Minibinder mutations at the surface of DmlR_5

The target is the DmlR_5 protein from Alphaproteobacteria: MLLHGILLCRRRTNRPGLDIELLRSFSTIAQRGSFAAVAREEGVDPSSVSRRIGALEAEVGVRLFDRTTRRLNLTEAGRLYLERVRTALDALDEAADAARDAISDPSGLLRVTTSVAFGERWLMPRITSFREAHPRVEIGMRLTDAVVDIAAEGIDVALRLGREVEGAFVAARLFDVRYRAVASPGYLDRAGRPDRPADLARHDGILFALPRFGSAWRFRGGPEGPVEEVRPRPALAISNALAIRRAALDGLGVALLADWTIRSDLASGDLVDLFPALEGSATDFDAAAWVVYQSRSYVPARLRAFVDHLRAHR

The starting minibinder: MREYAMQFPKVKEVYDDGERLSVLFAPGDDPADAYAVKKEAERRGYEVLKRLLLDNGESKVKFRRRPQ

Here is the predicted structure of the unmutated complex.
């Protein structure tokens, strides 16, 4: 027998691939880019985190981080190792999910991200029924208008607004987004009501301060109808749709908002739909709400249940 | 890619002209099968353009030939 009994007896402690906690620490440190940040999260001192990585480097036999600069960077070997480590850790997590799902109802933490307005106005009303149907699924929600890297941030599923999603992610359309030009009665009493979209050029615009939206608003009567384009006077530029809604309610101008944002305000008359026969767009009438998640060989039951629930209640 | 993808029971259609590849799955496909098709296409020099879960429960994966 050519096996070394000492190596077999100690393989979990002396083989780099057997120390899962150390590999998870490596992946986390690479994500954060800082020993100090990870130490703060774990409630330990930064030198402890640094020593842990030094031990991993000694076991692997190569340097994984470049420590000669102010910033913590991966070496070339570190980048290659990280890629393979993440794949292995994902496979282990998928195996655990599959085993758990085989014997129990959907359960565990599901991490969700969405824009602030969509989360508050559209998603939250659907959470109540989801929790009733799947009480063992814990939902962690991150509401942000910033770009989120789903893989790097450990997000299971994203709700995104916009054009069709490209790339390796699985995407399901929830619905097409319709936009309405709206203003408060108080604003209209002061500024007059526009009769047609072109009249908005003489009105104060509450614009989206987002990279993908221009200052031009487009209107049409239907998919085949002529498109009328106008640029309201820029009075405010706001990066959050709920704040745009508040500004419109407070009479600060005309806003272009998705119907799911302002449905109750239209019903109450606190906002007036300026062109009820038309639909609006700040783009090419191609915005939709999408559910987006990573392509995987196993999709956890909690993730499938969530996606199915949203598609059933769109 | 047609011969490879068609071995999976839920694959309904395959389009492959060497530059573009499209695989349509019937409803209820196994995610592992779709993942395997994606990995084999990537091995053969394709890259994913989009993956869509359609309203009728079908799903479609579109690829293009990776530039050199």
């Amino acid at each position: 027998m050519l096996l070394h009994g000492i190596l077999l007896c100690r393989r979990r402690t002396n083989r780099p691939g057997l120390d899962i906690e150390l590999l998870r620490s490596f992946s986390t440190i690479a994500q954060r880019g800082s020993f100090a940040a990870v130490a703060r999260e774990e409630g330990v001192d930064p030198s402890s985190v640094s020593r842990r990585i030094g031990a991993l480097e000694a076991e692997v036999g190569v340097r994984l981080f470049d420590r000669t600069t102010r910033r913590l960077n991966l070496t070339e070997a570190g980048r290659l190792y990280l890629e393979r480590v993440r794949t292995a850790l994902d496979a282990l997590d998928e195996a655990a999910d599959a085993a758990r799902d085989a014997i129990s109802d959907p359960s565990g933490l599901l991490r969700v991200t969405t824009s602030v307005a969509f989360g508050e106005r559209w998603l939250m009303p659907r959470i109540t029924s989801f929790r009733e149907a799947h009480p063992r699924v814990e939902i962690g929600m991150r509401l942000t208008d910033a770009v989120v890297d789903i893989a790097a941030e450990g997000i299971d599923v994203a709700l995104r607004l916009g054009r069709e999603v490209e790339g390796a992610f699985v995407a399901a359309r929830l619905f097409d987004v319709r936009y309405r030009a709206v203003a408060s009665p108080g604003y209209l009493d002061r500024a007059g009501r526009p009769d047609r979209p072109a009249d908005l050029a003489r009105h104060d615009g509450i614009l989206f301060a987002l990279p993908r939206f221009g200052s031009a608003w487009r209107f049409r009567g239907g998919p085949e109808g002529p498109v009328e384009e106008v640029r309201p006077r820029p009075a405010l530029a706001i990066s959050n749709a709920l704040a745009i809604r508040r500004a419109a309610l407070d009479g600060l101008g005309v806003a272009l908002l998705a119907d799911w944002t302002i449905r109750s305000d239209l019903a109450s008359g606190d906002l007036v739909d300026l062109f009820p026969a038309l639909e609006g767009s700040a783009t090419d009438f191609d915005a939709a709400a999408w559910v987006v998640y990573q392509s995987r060989s196993y999709v956890p039951a909690r993730l499938r249940a969530f996606v199915d629930h949203l598609r059933a209640h769109r | 890619m047609r011969e490879y993808a068609m071995q999976f029971p839920k694959v309904k259609e395959v389009y492959d002209d060497g530059e573009r590849l499209s695989v349509l799955f019937a409803p209820g496909d196994d995610p592992a099968d779709a993942y395997a098709v994606k990995k084999e296409a990537e091995r053969r020099g394709y890259e994913v353009l989009k993956r869509l879960l359609l309203d009728n429960g079908e799903s479609k994966v579109k690829f293009r030939r990776r530039p050199q």

Nothing here is measured experimentally; all structures and effects on binding are computational predictions.

1. Problem: The binder's Ala32 forms a backbone hydrogen bond with target Ser297. What does arginine in place of Ala32 do? Solution: Computed binding falls sharply, and no reliable pose emerges. Backbones this close may leave little room for a long side chain.

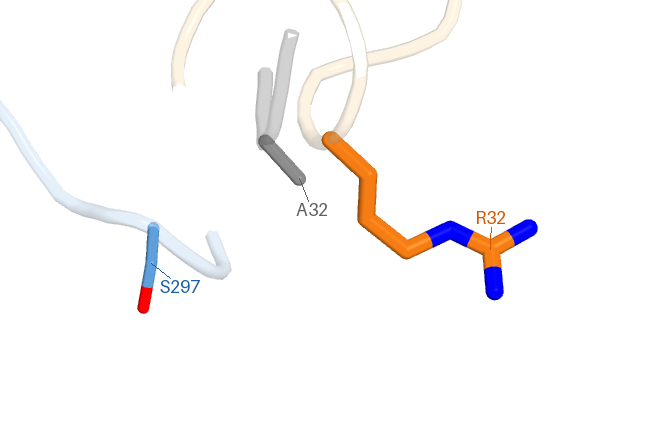
Arginine in place of Ala32 near target Ser297, with the old side chain gray, the new one orange and target residues blue. In every panel, a dashed line is a polar contact in that particular model; only those that persist from model to model count as bonds in the text.

2. Problem: The binder's Tyr35 lies against target Ser295, Arg296 and Ser297, the loop that Ala32 also meets. What about tryptophan in place of Ala32 and glutamate in place of Tyr35? Solution: The design underperforms in silico, with an uncertain placement. Crowding or the lost tyrosine ring could be responsible.

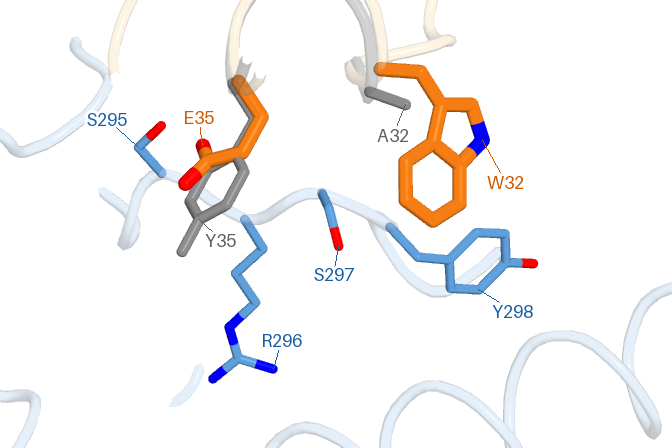
Tryptophan at 32 and glutamate at 35, overlaid on the parent pose beside target Ser295, Arg296 and Ser297.

3. Problem: The binder's Leu49 meets target Gly167, Leu52 meets Glu164, Leu53 meets Ala171, Ala172 and Arg311, and Asp55 pairs with Arg314. Suppose we put phenylalanine in place of Leu49 and Leu53, tyrosine in place of Leu52 and leucine in place of Asp55? Solution: Much weaker binding is predicted, without a dependable structure. The rings may crowd the strand, and leucine cannot form a salt bridge.

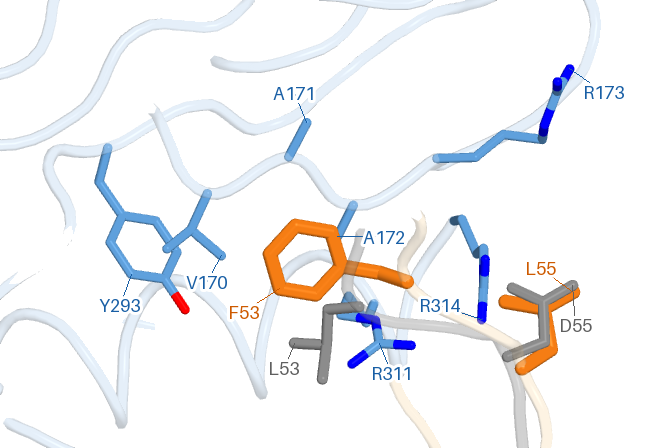
Phenylalanine at 53 and leucine at 55, overlaid on the parent pose near target Ala172, Arg311 and Arg314.

4. Problem: What follows from lysine in place of Tyr35, against the target's Ser295 loop, and isoleucine in place of Leu52, beside target Glu164? Solution: Computed binding goes far down, and the pose is unresolved. Lysine may be a poor substitute for a flat ring, though neither mutation is tested alone.

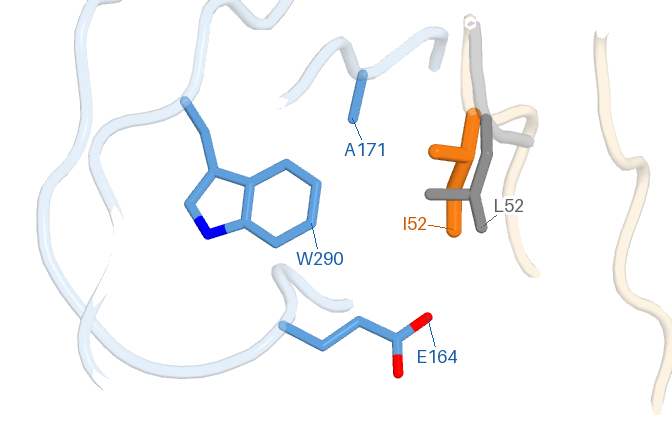
Isoleucine in place of Leu52, with target Glu164, Ala171 and Trp290.

5. Problem: The binder's Leu53 touches target Ala172 and Arg311, while Asp55 pairs with target Arg314. How do aspartate in place of Leu53 and glutamine in place of Asp55 fare? Solution: The design greatly underperforms in silico and cannot be placed reliably. Moving the negative charge plausibly sacrifices both nonpolar contact and the salt bridge.

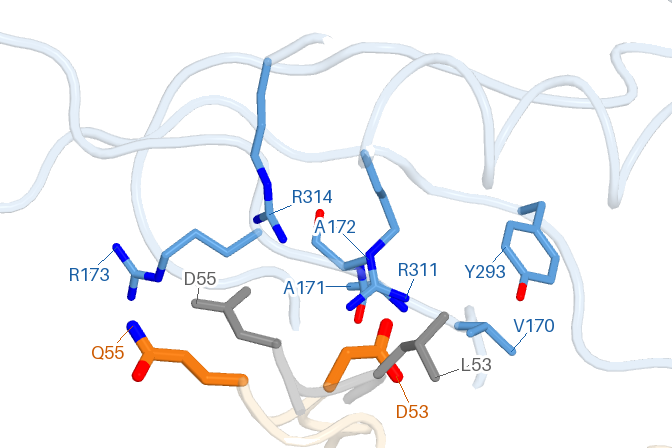
Aspartate at 53 and glutamine at 55, overlaid on the parent pose near target Ala172, Arg311 and Arg314.

6. Problem: The binder's Pro31 rests on target Val299. What if alanine in place of Pro31 joins mutations at three familiar contacts: aspartate in place of Tyr35, valine in place of Leu52 and glutamate in place of Asp55? Solution: Computed binding drops steeply, leaving no trustworthy pose. Three smaller side chains may offer too little contact surface.

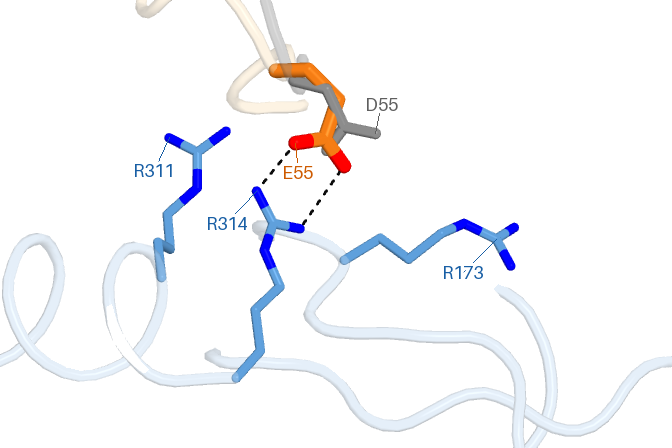
Glutamate in place of Asp55, with target Arg173, Arg311 and Arg314.

7. Problem: The binder's Val48 and Arg51 touch target Ala168 and Val170, respectively. What happens with serine in place of Val48, leucine in place of Arg51 and, near the target's arginines, tyrosine in place of Leu53 and tryptophan in place of Asp55? Solution: The design is predicted to bind far more weakly. Its contacts are uncertain, but added bulk and the lost salt bridge are possible causes.

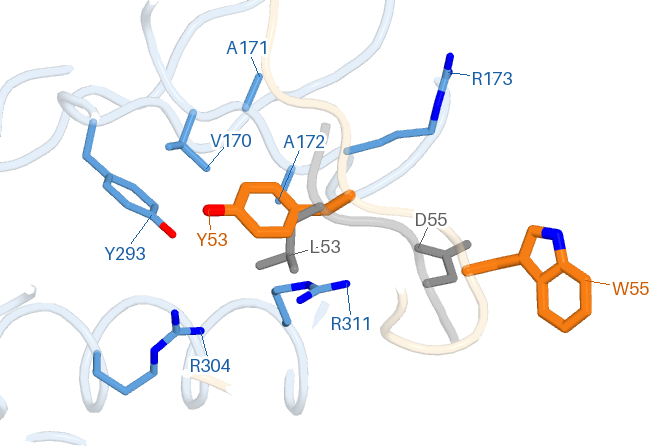
Tyrosine at 53 and tryptophan at 55, overlaid on the parent pose near target Ala172, Tyr293 and Arg311.

8. Problem: The binder's Arg51 touches target Val170 and pairs backbones with Ala171. What does glutamine in place of Arg51 do? Solution: The design outperforms the start in silico and becomes the parent sequence. Gln51 keeps both contacts and adds a hydrogen bond to target Ser295. That bond may help, as may removing positive charge near an arginine-rich surface.

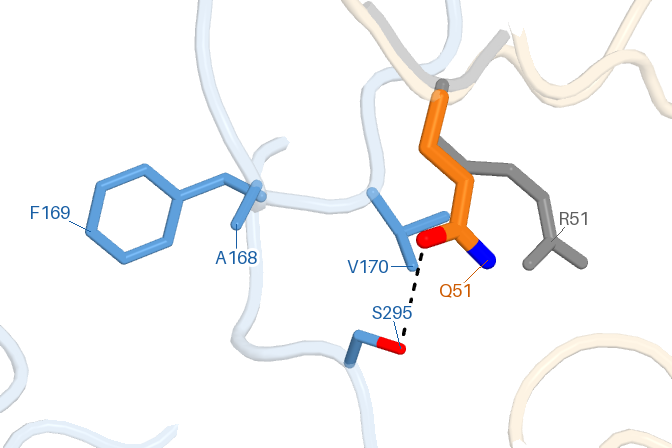
Glutamine in place of Arg51, with target Phe169, Val170 and Ser295.

9. Problem: The binder's Lys50 and Asp55 form salt bridges with target Glu164 and Arg314. What comes of isoleucine in place of Leu49, serine in place of Lys50, methionine in place of Leu52 and leucine in place of Asp55? Solution: Computed binding goes down sharply. Ile49 retains the backbone bond to target Gly167, Met52 adds target Trp290, and Leu55 lies against target Arg173, Leu174 and Arg314, but Ser50 hardly reaches the surface. The added contacts apparently cannot offset what the two charged residues supplied.

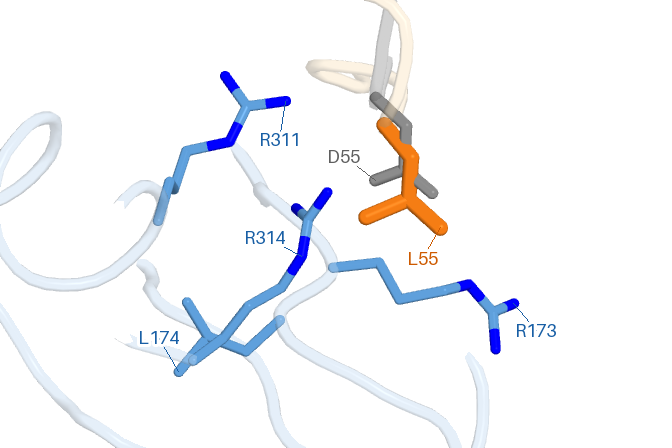
Leucine in place of Asp55, with target Arg173, Leu174 and Arg314.

10. Problem: What about arginine in place of Tyr35, which lies against target Arg296, and alanine in place of Leu53, which touches target Ala172 and Arg311? Solution: The design underperforms heavily in silico, with no convincing pose. Charge repulsion at 35 or a gap at 53 could explain it.

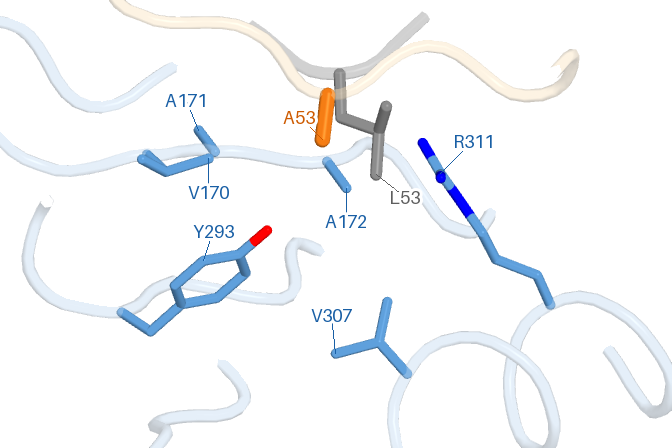
Alanine in place of Leu53, with target Val170, Ala172 and Arg311.

11. Problem: The binder's Asp29 has no lasting partner, Pro31 touches target Val299, Lys50 pairs with target Glu164, and Leu54's backbone bonds to target Arg311. Suppose we put tryptophan in place of Asp29, glutamate in place of Pro31, isoleucine in place of Lys50 and tyrosine in place of Leu54? Solution: Much tighter binding is predicted, and all four mutations enter the parent sequence. Glu31 keeps target Val299 and adds a salt bridge to Arg304 and a hydrogen bond to Tyr293. Ile50 nestles among target Val165, Phe169 and Ala171. Trp29 finds no regular partner, Tyr54 retains the backbone bond, and Gln51 trades its bond to target Ser295 for a backbone bond with Phe169. Charge pairing at 31 and nonpolar contact at 50 are plausible contributors, though neither is isolated.

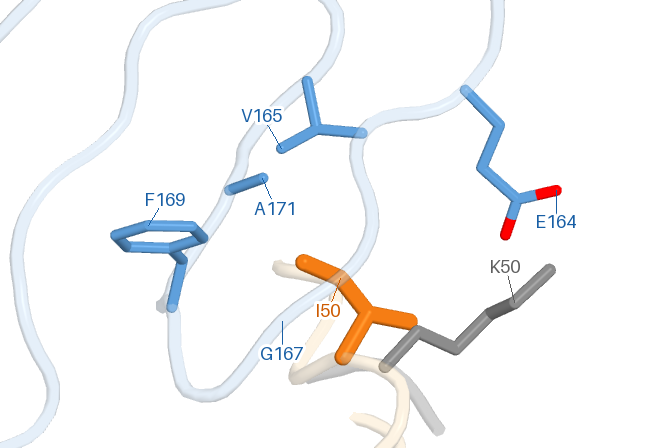
Isoleucine in place of Lys50, with target Glu164, Val165, Phe169 and Ala171.

12. Problem: The binder's Val48 touches target Ala168, and Ile50 occupies that nonpolar patch. What do phenylalanine in place of Val48 and lysine in place of Ile50 do? Solution: Computed binding goes up, and both mutations carry forward. Phe48 spans target Ala168, Phe169 and Ser295, while Lys50 bonds to the backbone of target Val165. The ring's broader contact may help offset lost hydrogen bonds to target Gly167, Tyr293 and Ser295, but either mutation could drive the gain.

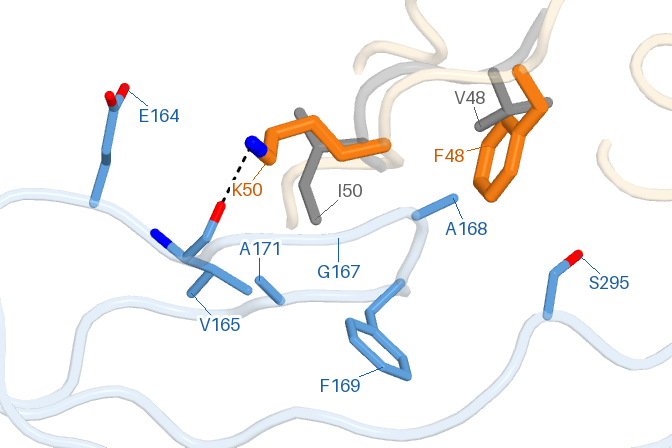
Phenylalanine at 48 and lysine at 50, with target Val165, Ala168, Phe169 and Ser295.

13. Problem: The binder's Lys50 now bonds to target Val165. How does histidine in place of Lys50 compare? Solution: Computed binding is essentially unchanged, so the parent sequence stays. His50 only grazes target Val165, Gly167 and Phe169, suggesting that lysine's hydrogen bond contributes little.

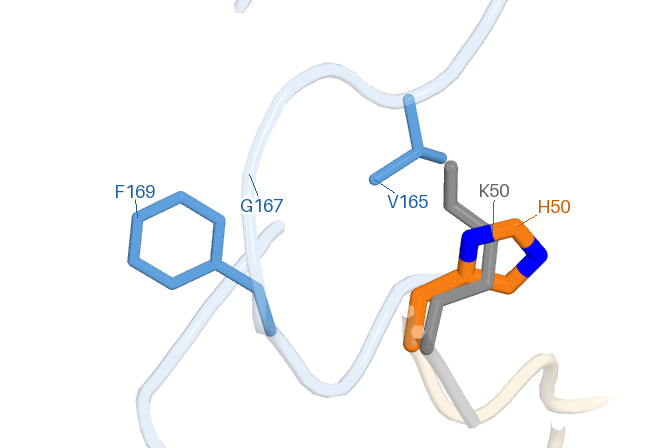
Histidine in place of Lys50, with target Val165, Gly167 and Phe169.

14. Problem: The binder's Glu31 pairs with target Arg304, and Asp55 with target Arg311 and Arg314. What follows from glutamine in place of Glu31 and isoleucine in place of Asp55? Solution: The design is predicted to bind much more weakly, and its placement is unclear. Losing salt bridges at both sites is the likely cause.

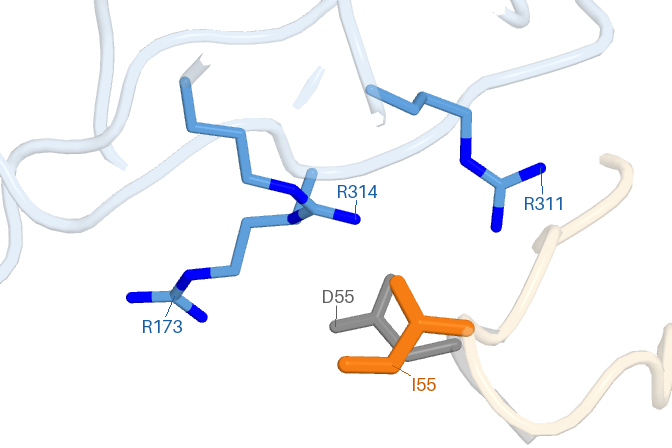
Isoleucine in place of Asp55, overlaid on the parent pose near target Arg173, Arg311 and Arg314.

15. Problem: The binder's Gln51 touches target Val170 and pairs backbones with Phe169 and Ala171. What about glutamate in place of Gln51? Solution: The design underperforms in silico. Those contacts persist and do not explain the result; perhaps a charge sits poorly beside nonpolar Val170.

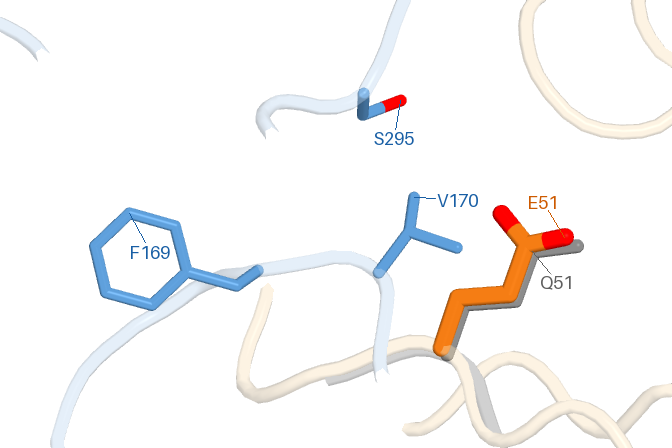
Glutamate in place of Gln51, with target Phe169, Val170 and Ser295.

16. Problem: At the same site beside target Val170, what does serine in place of Gln51 do? Solution: Computed binding goes down. Ser51 keeps the same partners, and the binder's Glu31 even regains its bond to target Tyr293, so the contacts offer no clear explanation.

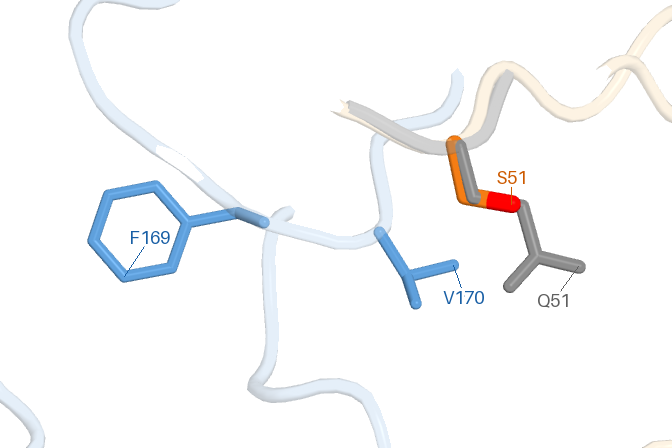
Serine in place of Gln51, with target Phe169 and Val170.

Design 12 is the best overall and far outperforms the start in silico, carrying Trp29, Glu31, Phe48, Gln51 and Tyr54: MREYAMQFPKVKEVYDDGERLSVLFAPGWDEADAYAVKKEAERRGYEFLKQLLYDNGESKVKFRRRPQ

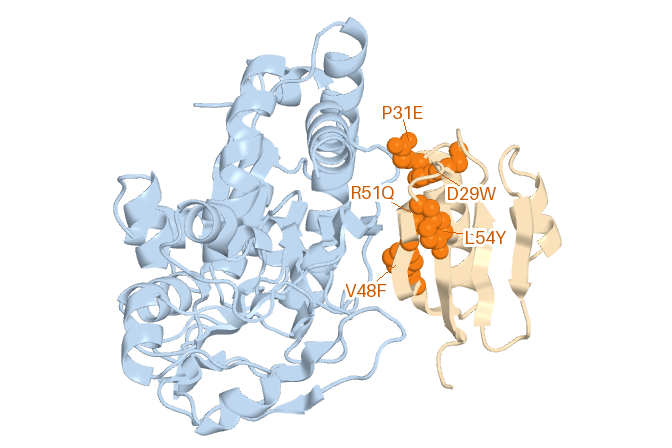
The final complex, with the target pale blue, the binder pale orange and side chains that differ from the start as orange spheres.

What does this target want? The predictions favor a binder strand that pairs backbones with target Phe169 and Ala171, carrying glutamine at 51 and leucine at 53, the latter against target Val170, Ala172 and Tyr293. They favor acidic residues at 31 and 55 facing target Arg304, Arg311 and Arg314, aromatic rings at 35 and 48 against the target's loops, and small alanine at 32. Position 50 accepts lysine or histidine about equally. They disfavor arginine at 32 and arginine, glutamate or serine at 51. On the less direct evidence of combined mutations, they also argue against removing the ring at 35, replacing Leu53 or neutralizing the two acids.